# A nanobody on the helices of an Acidiplasma AMP-binding protein

An aspartate sits on a helix of the target, an AMP-binding protein from Acidiplasma, with an asparagine, an arginine and a serine from the starting nanobody gathered around it. Nearby are a hydrophobic patch and several lysines. Every structure and outcome here comes from computer prediction, with nothing measured in the lab.

Target, possibly one domain of the protein: MQNQSFLLYDIFSNNVLKNPNKIAIIFNNIKITYNEVKRRADKLANWFTLNGYRKGDITVVHLPNSPDFLIAHLAISKLGGIISTMHMPYARADIKNALEEIKPAFIITESRYKNTDLIKLFEELSNEIGISPRLIFRSEEDIPSHTTLERIYKDSNITNDAPQQMNYMIMIAWDYFLHPVPMDILRPACIHMTPS

Starting nanobody: QVQLQESGGGLVQPGGSLRLSCAASGRTSSDYVMGWFRQAPGKGREFVASINSRSGLIDYTDSVKGRFTISRDNAKNTMYLQMNNLKPEDTATYYCARFDISSGVSPDGPPIHWGQGTQVTVSS

In silico complex, binder last:
């Protein structure tokens, strides 16, 4: 019977066994192996666990088409969590309306998008709405006062997986709230990503 | 440290069957991917089959679908490969591989552990 739910993370992990050192992602001439994608996804998933992730928490992902977009999906898939993907060109009002509806526990976003300071934007909107999500930023520059994906991936204190609390009742609830995950991850093929 | 021991290889006639076993010992986790690879003389190592302990996901290379069946016994920490209708082109050294999904986030990635191999020869 082929009707069992497939986890994005588990499909990817099987491909790691088959092709650990092969290039999984090409982005702006940067090449990332299957092993390295998994490592970053595991770091991020473990950070969530260490930072108060609870079953049923919703994570908003506001990222462009990039390796970090896929890594965020893999990490949330590993946790059996709920992801809400938010379109990068959304105006402030659209973001506010989405956050009011979703009330996420976590937000992953860029530090800047075009001429907009997204750190300021998301902090202001969180205050206006009365929510207190943990904010995680993707940034090329170091931001000592805030959590960044880059520091999470390099944090030597995140060394082991937490004990698995999500068992075999796999919930793919995010399919009902969000865009489908990119299906290119599900095939053992190199994923070419173009910045948009 | 994980150690893997294969067994069950041998000489068999075309159309015959063999059952390979791979017993894992040492420090193991409940979340793993295990699989079989094979290497014929003069060829690279190729994937044969895998099983994921979290989801039960099984994958086979095309040339063995319908003839080979991968399975596991978690109580014995052992994986099996039932090989039916064997063909001369199945002749190879068969290796067990294991990848603990939930272990370590080292910069080099979690290691894939390999067994020493067991020979399967299909010949009249």
């Amino acid at each position: 019977m082929q009707n069992q739910s497939f986890l994005l993370y588990d499909i990817f992990s099987n491909n790691v066994l088959k092709n650990p050192n092969k290039i999984a992602i090409i982005f702006n001439n940067i090449k990332i192996t299957y092993n390295e994608v998994k490592r970053r996804a595991d770091k991020l998933a473990n950070w969530f666990t260490l930072n108060g992730y609870r079953k049923g928490d919703i994570t908003v992902v506001h990222l462009p088409n990039s390796p970090d977009f896929l890594i965020a999906h893999l990490a949330i898939s590993k946790l059996g969590g709920i992801i809400s993907t938010m379109h990068m060109p959304y105006a402030r009002a659209d973001i506010k309306n989405a956050l009011e509806e979703i009330k996420p526990a976590f937000i992953i976003t860029e530090s800047r998008y075009k001429n907009t300071d997204l750190i300021k934007l998301f902090e202001e909107l969180s205050n206006e709405i009365g929510i207190s999500p943990r904010l995680i930023f993707r940034s090329e520059e170091d931001i000592p006062s805030h959590t960044t994906l880059e520091r999470i991936y390099k944090d030597s204190n995140i060394t082991n997986d937490a004990p698995q609390q999500m068992n075999y009742m796999i919930m793919i609830a995010w399919d009902y709230f969000l865009h489908p995950v990119p299906m290119d991850i599900l095939r053992p093929a190199c994923i070419h990503m173009t910045p948009s | 440290q994980v150690q893997l021991q294969e067994s069950g290889g041998g000489l068999v006639q075309p159309g015959g069957s063999l059952r390979l076993s791979c017993a894992a010992s040492g420090r193991t986790s409940s979340d793993y991917v295990m699989g079989w690879f094979r290497q014929a003389p003069g060829k690279g190592r190729e994937f044969v089959a895998s099983i994921n302990s979290r989801s039960g996901l099984i994958d086979y290379t095309d040339s063995v679908k319908g003839r080979f069946t991968i399975s596991r016994d978690n109580a014995k920490n052992t994986m099996y490969l039932q090989m039916n209708n064997l063909k001369p082109e199945d002749t190879a050294t068969y290796y067990c591989a294991r990848f603990d999904i939930s272990s370590g986030v080292s910069p080099d990635g979690p290691p894939i552990h390999w067994g020493q191999g067991t020979q399967v020869t299909v010949s009249s």

Numbering is sequential along each chain, with no antibody scheme. All substitutions are in the nanobody, and each mutant is compared with the parent sequence, the best design so far.

## CDR3 and the flanking loops

Q: What happens with R27K in CDR1 and F99L in CDR3?

A: Computed binding goes up, and both substitutions enter the parent sequence. Position 27 has no steady contact before or after. L99 keeps the phenylalanine's contacts with target V16, L17 and K38 and adds S13. The pose shifts: the backbone hydrogen bond to target K38 passes from I101 to D100, and the S102 backbone bonds to target K78. Leucine may fit the patch better, though neither substitution is tested alone.

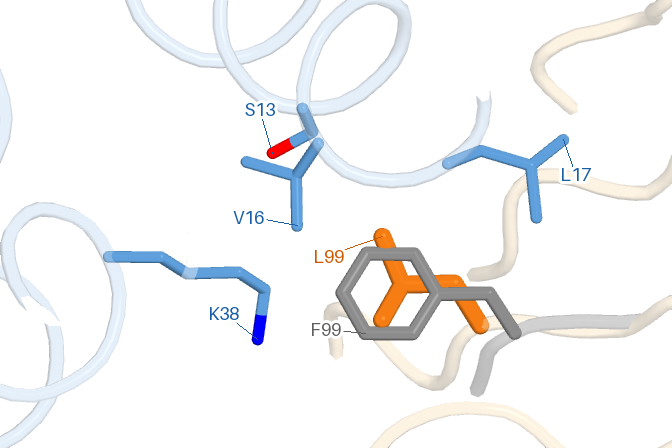
F99L beside target S13, V16, L17 and K38, with the old side chain gray, the new one orange and target residues blue. Here and below, any dashes link polar atoms that lie close in one sampled model; the text follows the consensus of the predictions, so the two can differ.

Q: How does R54S in CDR2 fare with P107L in CDR3?

A: The mutant is predicted to bind much more weakly. R54 forms a salt bridge with target D10 and bonds to the target's K78 backbone, whereas serine only bonds to target Q164. L107 extends proline's contact with target K43 to D42, T159 and D161, but the backbone bonds from D100 and S102 disappear. Losing arginine's charge is a plausible cause, though the pair shares the result.

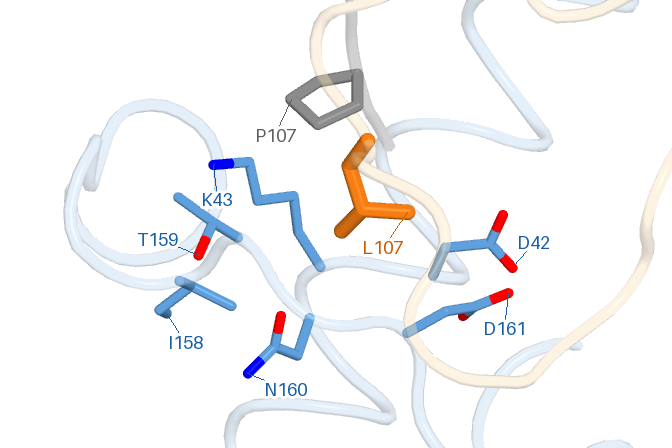
P107L with target D42, K43, T159 and D161.

Q: What about L99A and S103L, both in CDR3?

A: Predicted affinity decreases sharply. Alanine gives up leucine's packing and only grazes target L17. L103 gains a backbone bond to target D161, but the pose shifts and D100 and S102 lose theirs. An underfilled hydrophobic patch could explain this, although S103L may contribute.

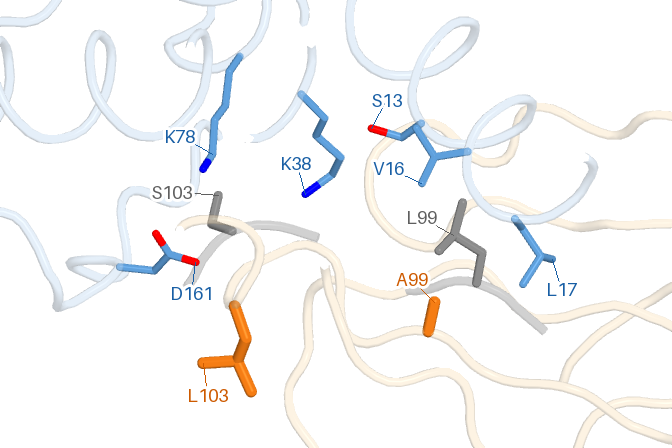
L99A and S103L with target S13, V16, L17, K38, K78 and D161.

Q: What does V105D do in CDR3?

A: It comes out behind in the prediction. Valine brushes target D42 and K78, while aspartate makes no steady contact. Repulsion from D42 is possible, but such faint contacts explain little.

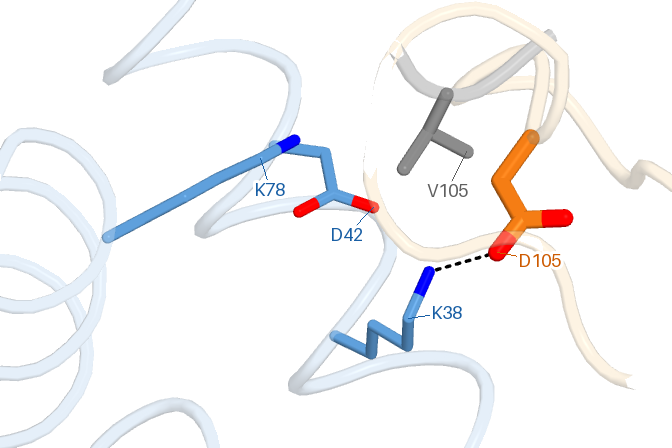
V105D near target K38, D42 and K78.

## Around target D10 and K38

Q: What follows from N52D in CDR2?

A: Computed binding goes down steeply, and the model cannot place the nanobody reliably. N52 hydrogen-bonds to target D10, including its backbone, and to N14. Aspartate has nearly the same shape, but it lacks the amide's hydrogen donor and probably repels D10.

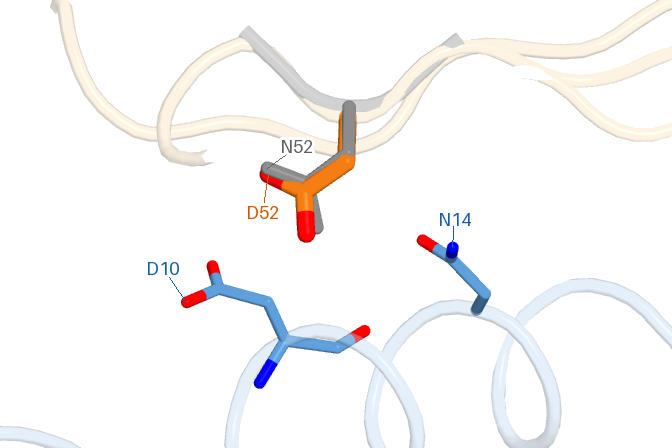
N52D laid onto the parent's pose, beside target D10 and N14.

Q: And the reverse exchange in CDR3, D100N?

A: This is predicted to be damaging. The backbone bond from position 100 to target K38 fades to a light touch, and the bond from S102 to target K78 goes too. Since these are backbone bonds, the aspartate may act indirectly, perhaps by shaping the loop.

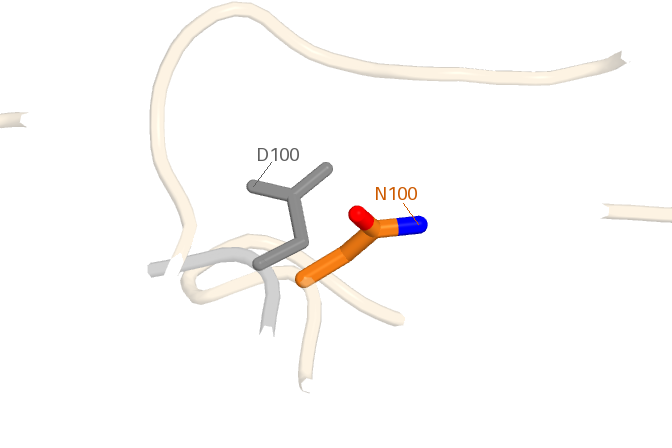
D100N, with no target residue close enough to be drawn.

Q: How do G35V in CDR1 and S55N in CDR2 fare together?

A: The mutant falls far behind in the prediction, with no dependable pose. In the parent, G35 lies at the edge of target L17 and S55 rests against target D10. Both replacements add bulk, so either might crowd its surroundings.

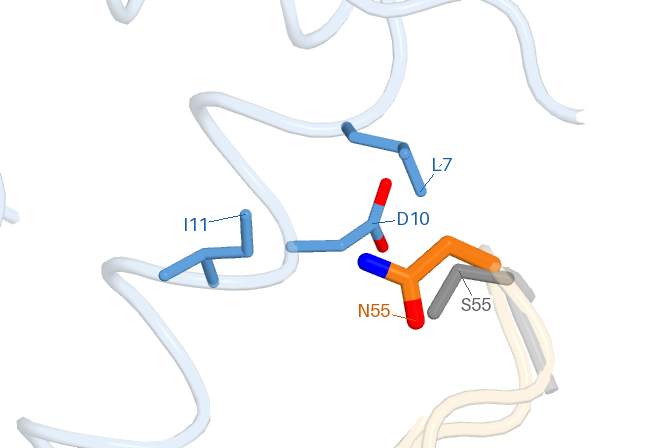
S55N laid onto the parent's pose, near target L7, D10 and I11.

Q: What is the effect of N52Q?

A: Predicted affinity decreases. Glutamine still bonds to the target's D10 backbone, but loses the bonds to the D10 side chain and N14. R54 and S102 also let go of target K78. The amide seems to sit best at asparagine's shorter reach.

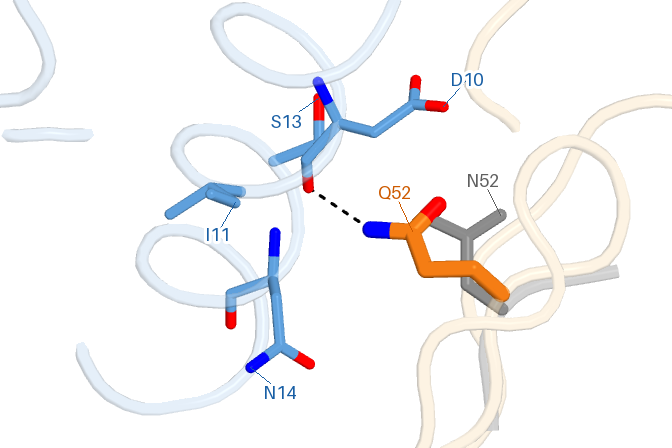
N52Q with target D10, I11, S13 and N14.

Q: What about R54F with I112M in CDR3?

A: The pair is predicted to bind more weakly. Phenylalanine lies against target D10, Q164, Q165 and M166, but cannot form arginine's salt bridge or its bond to target K78. Methionine covers target L17 and P20 just as isoleucine does. That makes position 54 the likelier cause, without proving it.

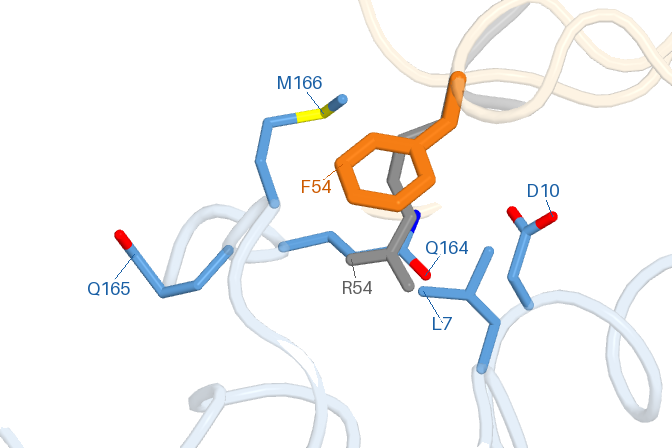
R54F, with the old binder laid onto the new pose, near target D10, Q164, Q165 and M166.

Q: What comes of D100L and I112L?

A: Computed binding drops heavily, and the pose is too uncertain to read. The parent uses these positions to bond to target K38 and cover target L17 and P20. Since D100N alone is predicted to hurt, losing the aspartate is a reasonable suspect, but I112L remains untested alone.

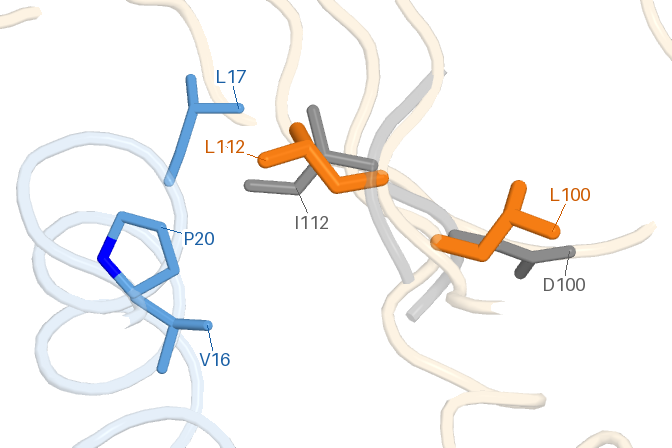
I112L and D100L laid onto the parent's pose, with target V16, L17 and P20.

## The edges of the interface

Q: What does P107T do?

A: It is predicted to be advantageous and joins the parent sequence. Proline only leans on target K43. Threonine keeps that contact, adds a hydrogen bond to it and reaches target R39. A small polar side chain probably suits this charged stretch of helix.

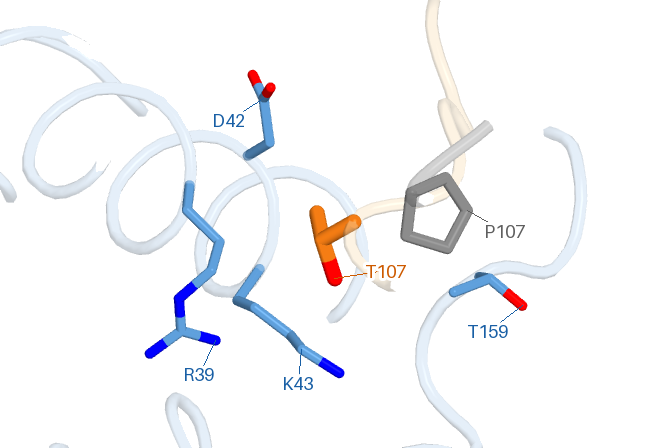
P107T with target R39, D42, K43 and T159.

Q: How does M34E in CDR1 compare?

A: It is predicted to be tolerated, with about the same result, and the parent keeps methionine. Either residue only skims target L17, so this side chain probably contributes little to the interface.

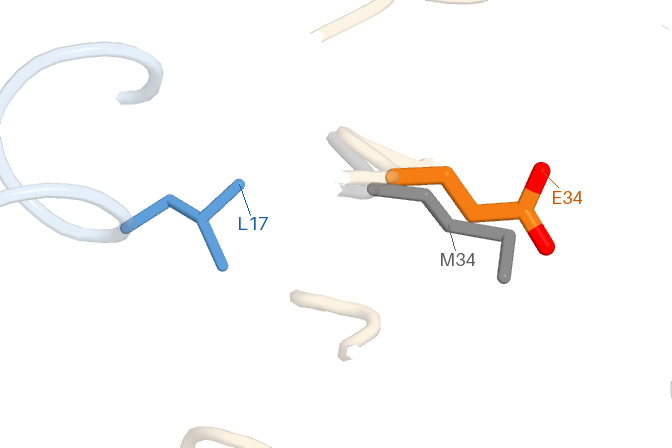
M34E near target L17.

Q: What about I101H and D108L in CDR3?

A: Predicted affinity decreases greatly. Histidine keeps isoleucine's packing on target Y9 and adds hydrogen bonds to Y9 and K78. L108 loses the aspartate's faint contacts with target K43 and S156. The pose shifts, separating L99 from target S13 and breaking the S102 bond to K78. The new bonds may come at the expense of overall fit, with either substitution responsible.

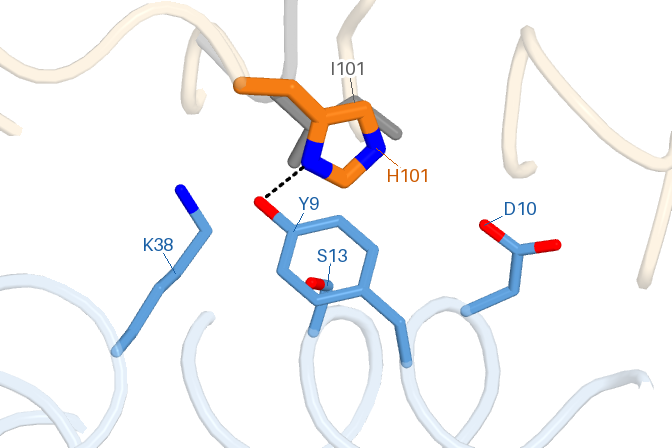
I101H with target Y9, D10, S13 and K38.

Q: What happens with L57G in CDR2?

A: Computed binding goes down. Leucine packs against target F6, and glycine has no side chain to do so. Farther away, V105 loses its hold on target D42 and N46, and T107 its packing on K43, suggesting that this hydrophobic contact helps seat the whole nanobody.

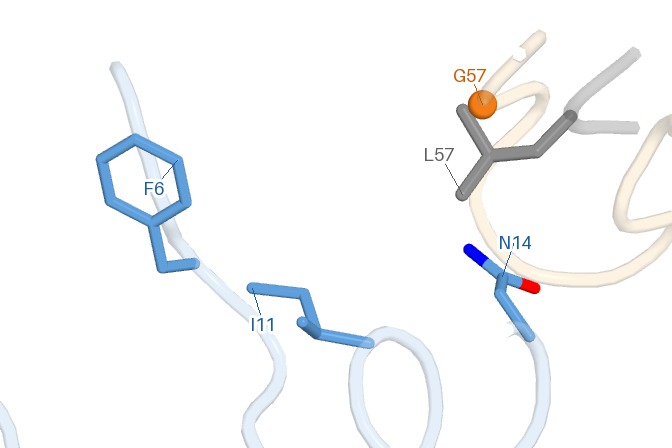
L57G with target F6, I11 and N14.

## Between target D10 and K78

Q: How does S102R in CDR3 fare?

A: It is predicted to be severely damaging. The backbone bond to target K78 survives, but L57 leaves target F6, L99 leaves target S13, and G104 loses its backbone bond to target N46. A long, positive side chain beside a lysine may unsettle the loop.

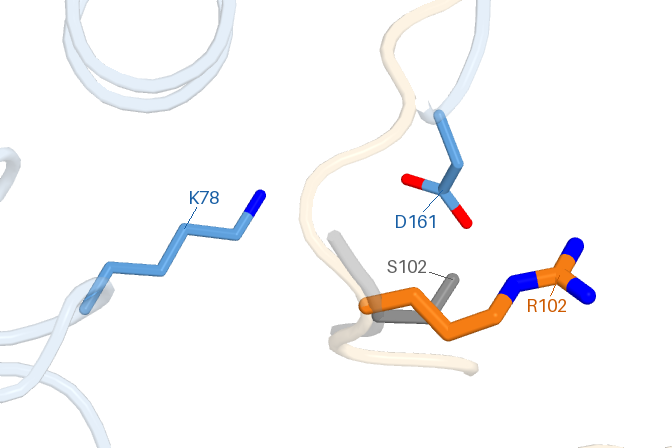
S102R near target K78 and D161.

Q: What does N52R do?

A: The mutant is predicted to bind far more weakly and has no trustworthy pose. Arginine could in principle pair with target D10, but it replaces a compact amide bonded to D10 and N14. Taken with N52D and N52Q, this suggests that both length and bonding pattern matter.

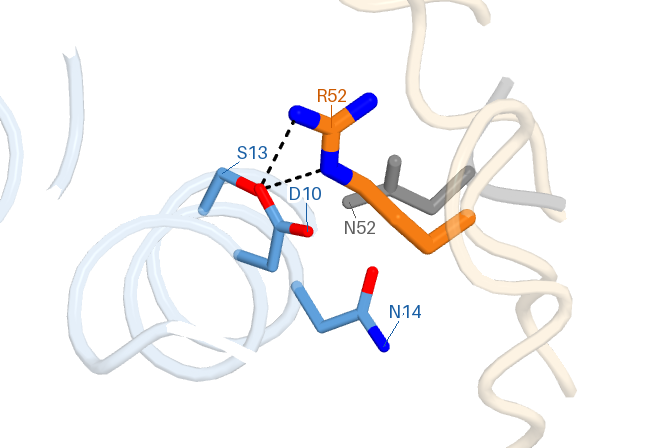
N52R laid onto the parent's pose, with target D10, S13 and N14.

Q: And R54H?

A: It comes out far behind in the prediction. Histidine touches target L7 and hydrogen-bonds to D10, but the salt bridge and the bond to the target's K78 backbone vanish. V105 and T107 lose contacts too. This single substitution supports the idea that arginine's charge and reach matter here.

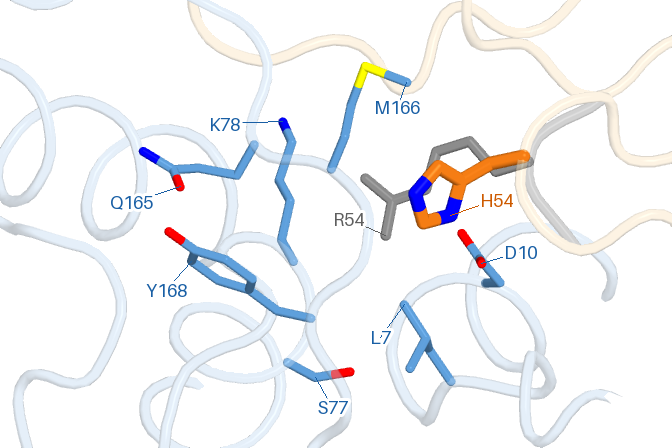
R54H with target L7, D10, S77 and K78.

Q: What is the result of S103V?

A: Predicted affinity increases, and the substitution is kept. Serine only brushes this area, while valine packs against target T49, K78, L79 and M166 and bonds through its backbone to target Q164. It appears to fill a partly hydrophobic hollow. The earlier leucine here came with L99A, so whether a larger side chain fits remains open.

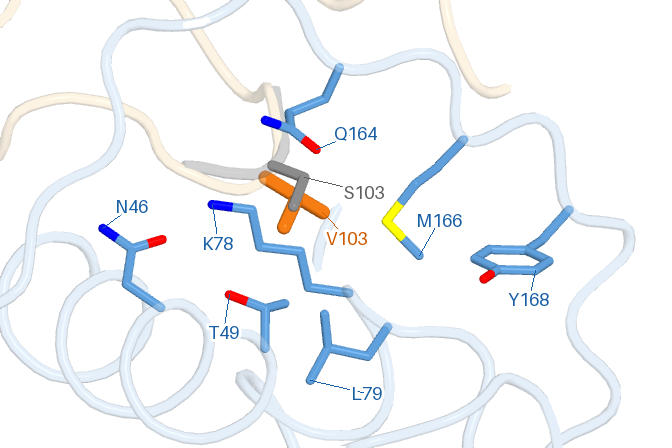
S103V with target T49, K78, L79, Q164 and M166.

## The whole interface

The best design carries R27K, F99L, S103V and P107T, and is predicted to bind much more tightly than the start. Its modelled interface is confident, and K27 now forms a salt bridge with target D161.

Final nanobody: QVQLQESGGGLVQPGGSLRLSCAASGKTSSDYVMGWFRQAPGKGREFVASINSRSGLIDYTDSVKGRFTISRDNAKNTMYLQMNNLKPEDTATYYCARLDISVGVSTDGPPIHWGQGTQVTVSS

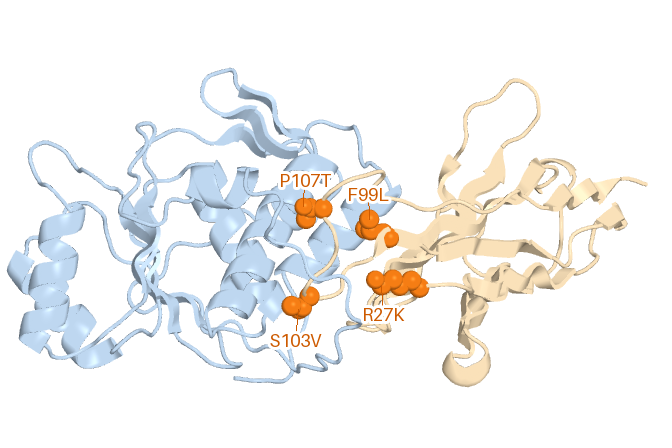
The final complex, with the target pale blue, the nanobody pale orange and side chains that differ from the start as orange spheres.

The predictions favor asparagine at nanobody position 52, bonded to target D10 and N14, and arginine at 54, spanning target D10 and K78. They favor hydrophobic side chains where the target offers greasy surface: L57 on F6, L99 by V16 and L17, and V103 by L79 and M166. In the final model, V33, F37 and I112 also cover target L17, and D59 pairs with target K18.

In CDR3, the predictions prefer aspartate at 100 and serine at 102, whose backbones bond to target K38 and K78, and a small polar threonine at 107 beside target K43. They count against aspartate or longer side chains at 52, losing the arginine at 54, glycine at 57, arginine at 102 and aspartate at 105.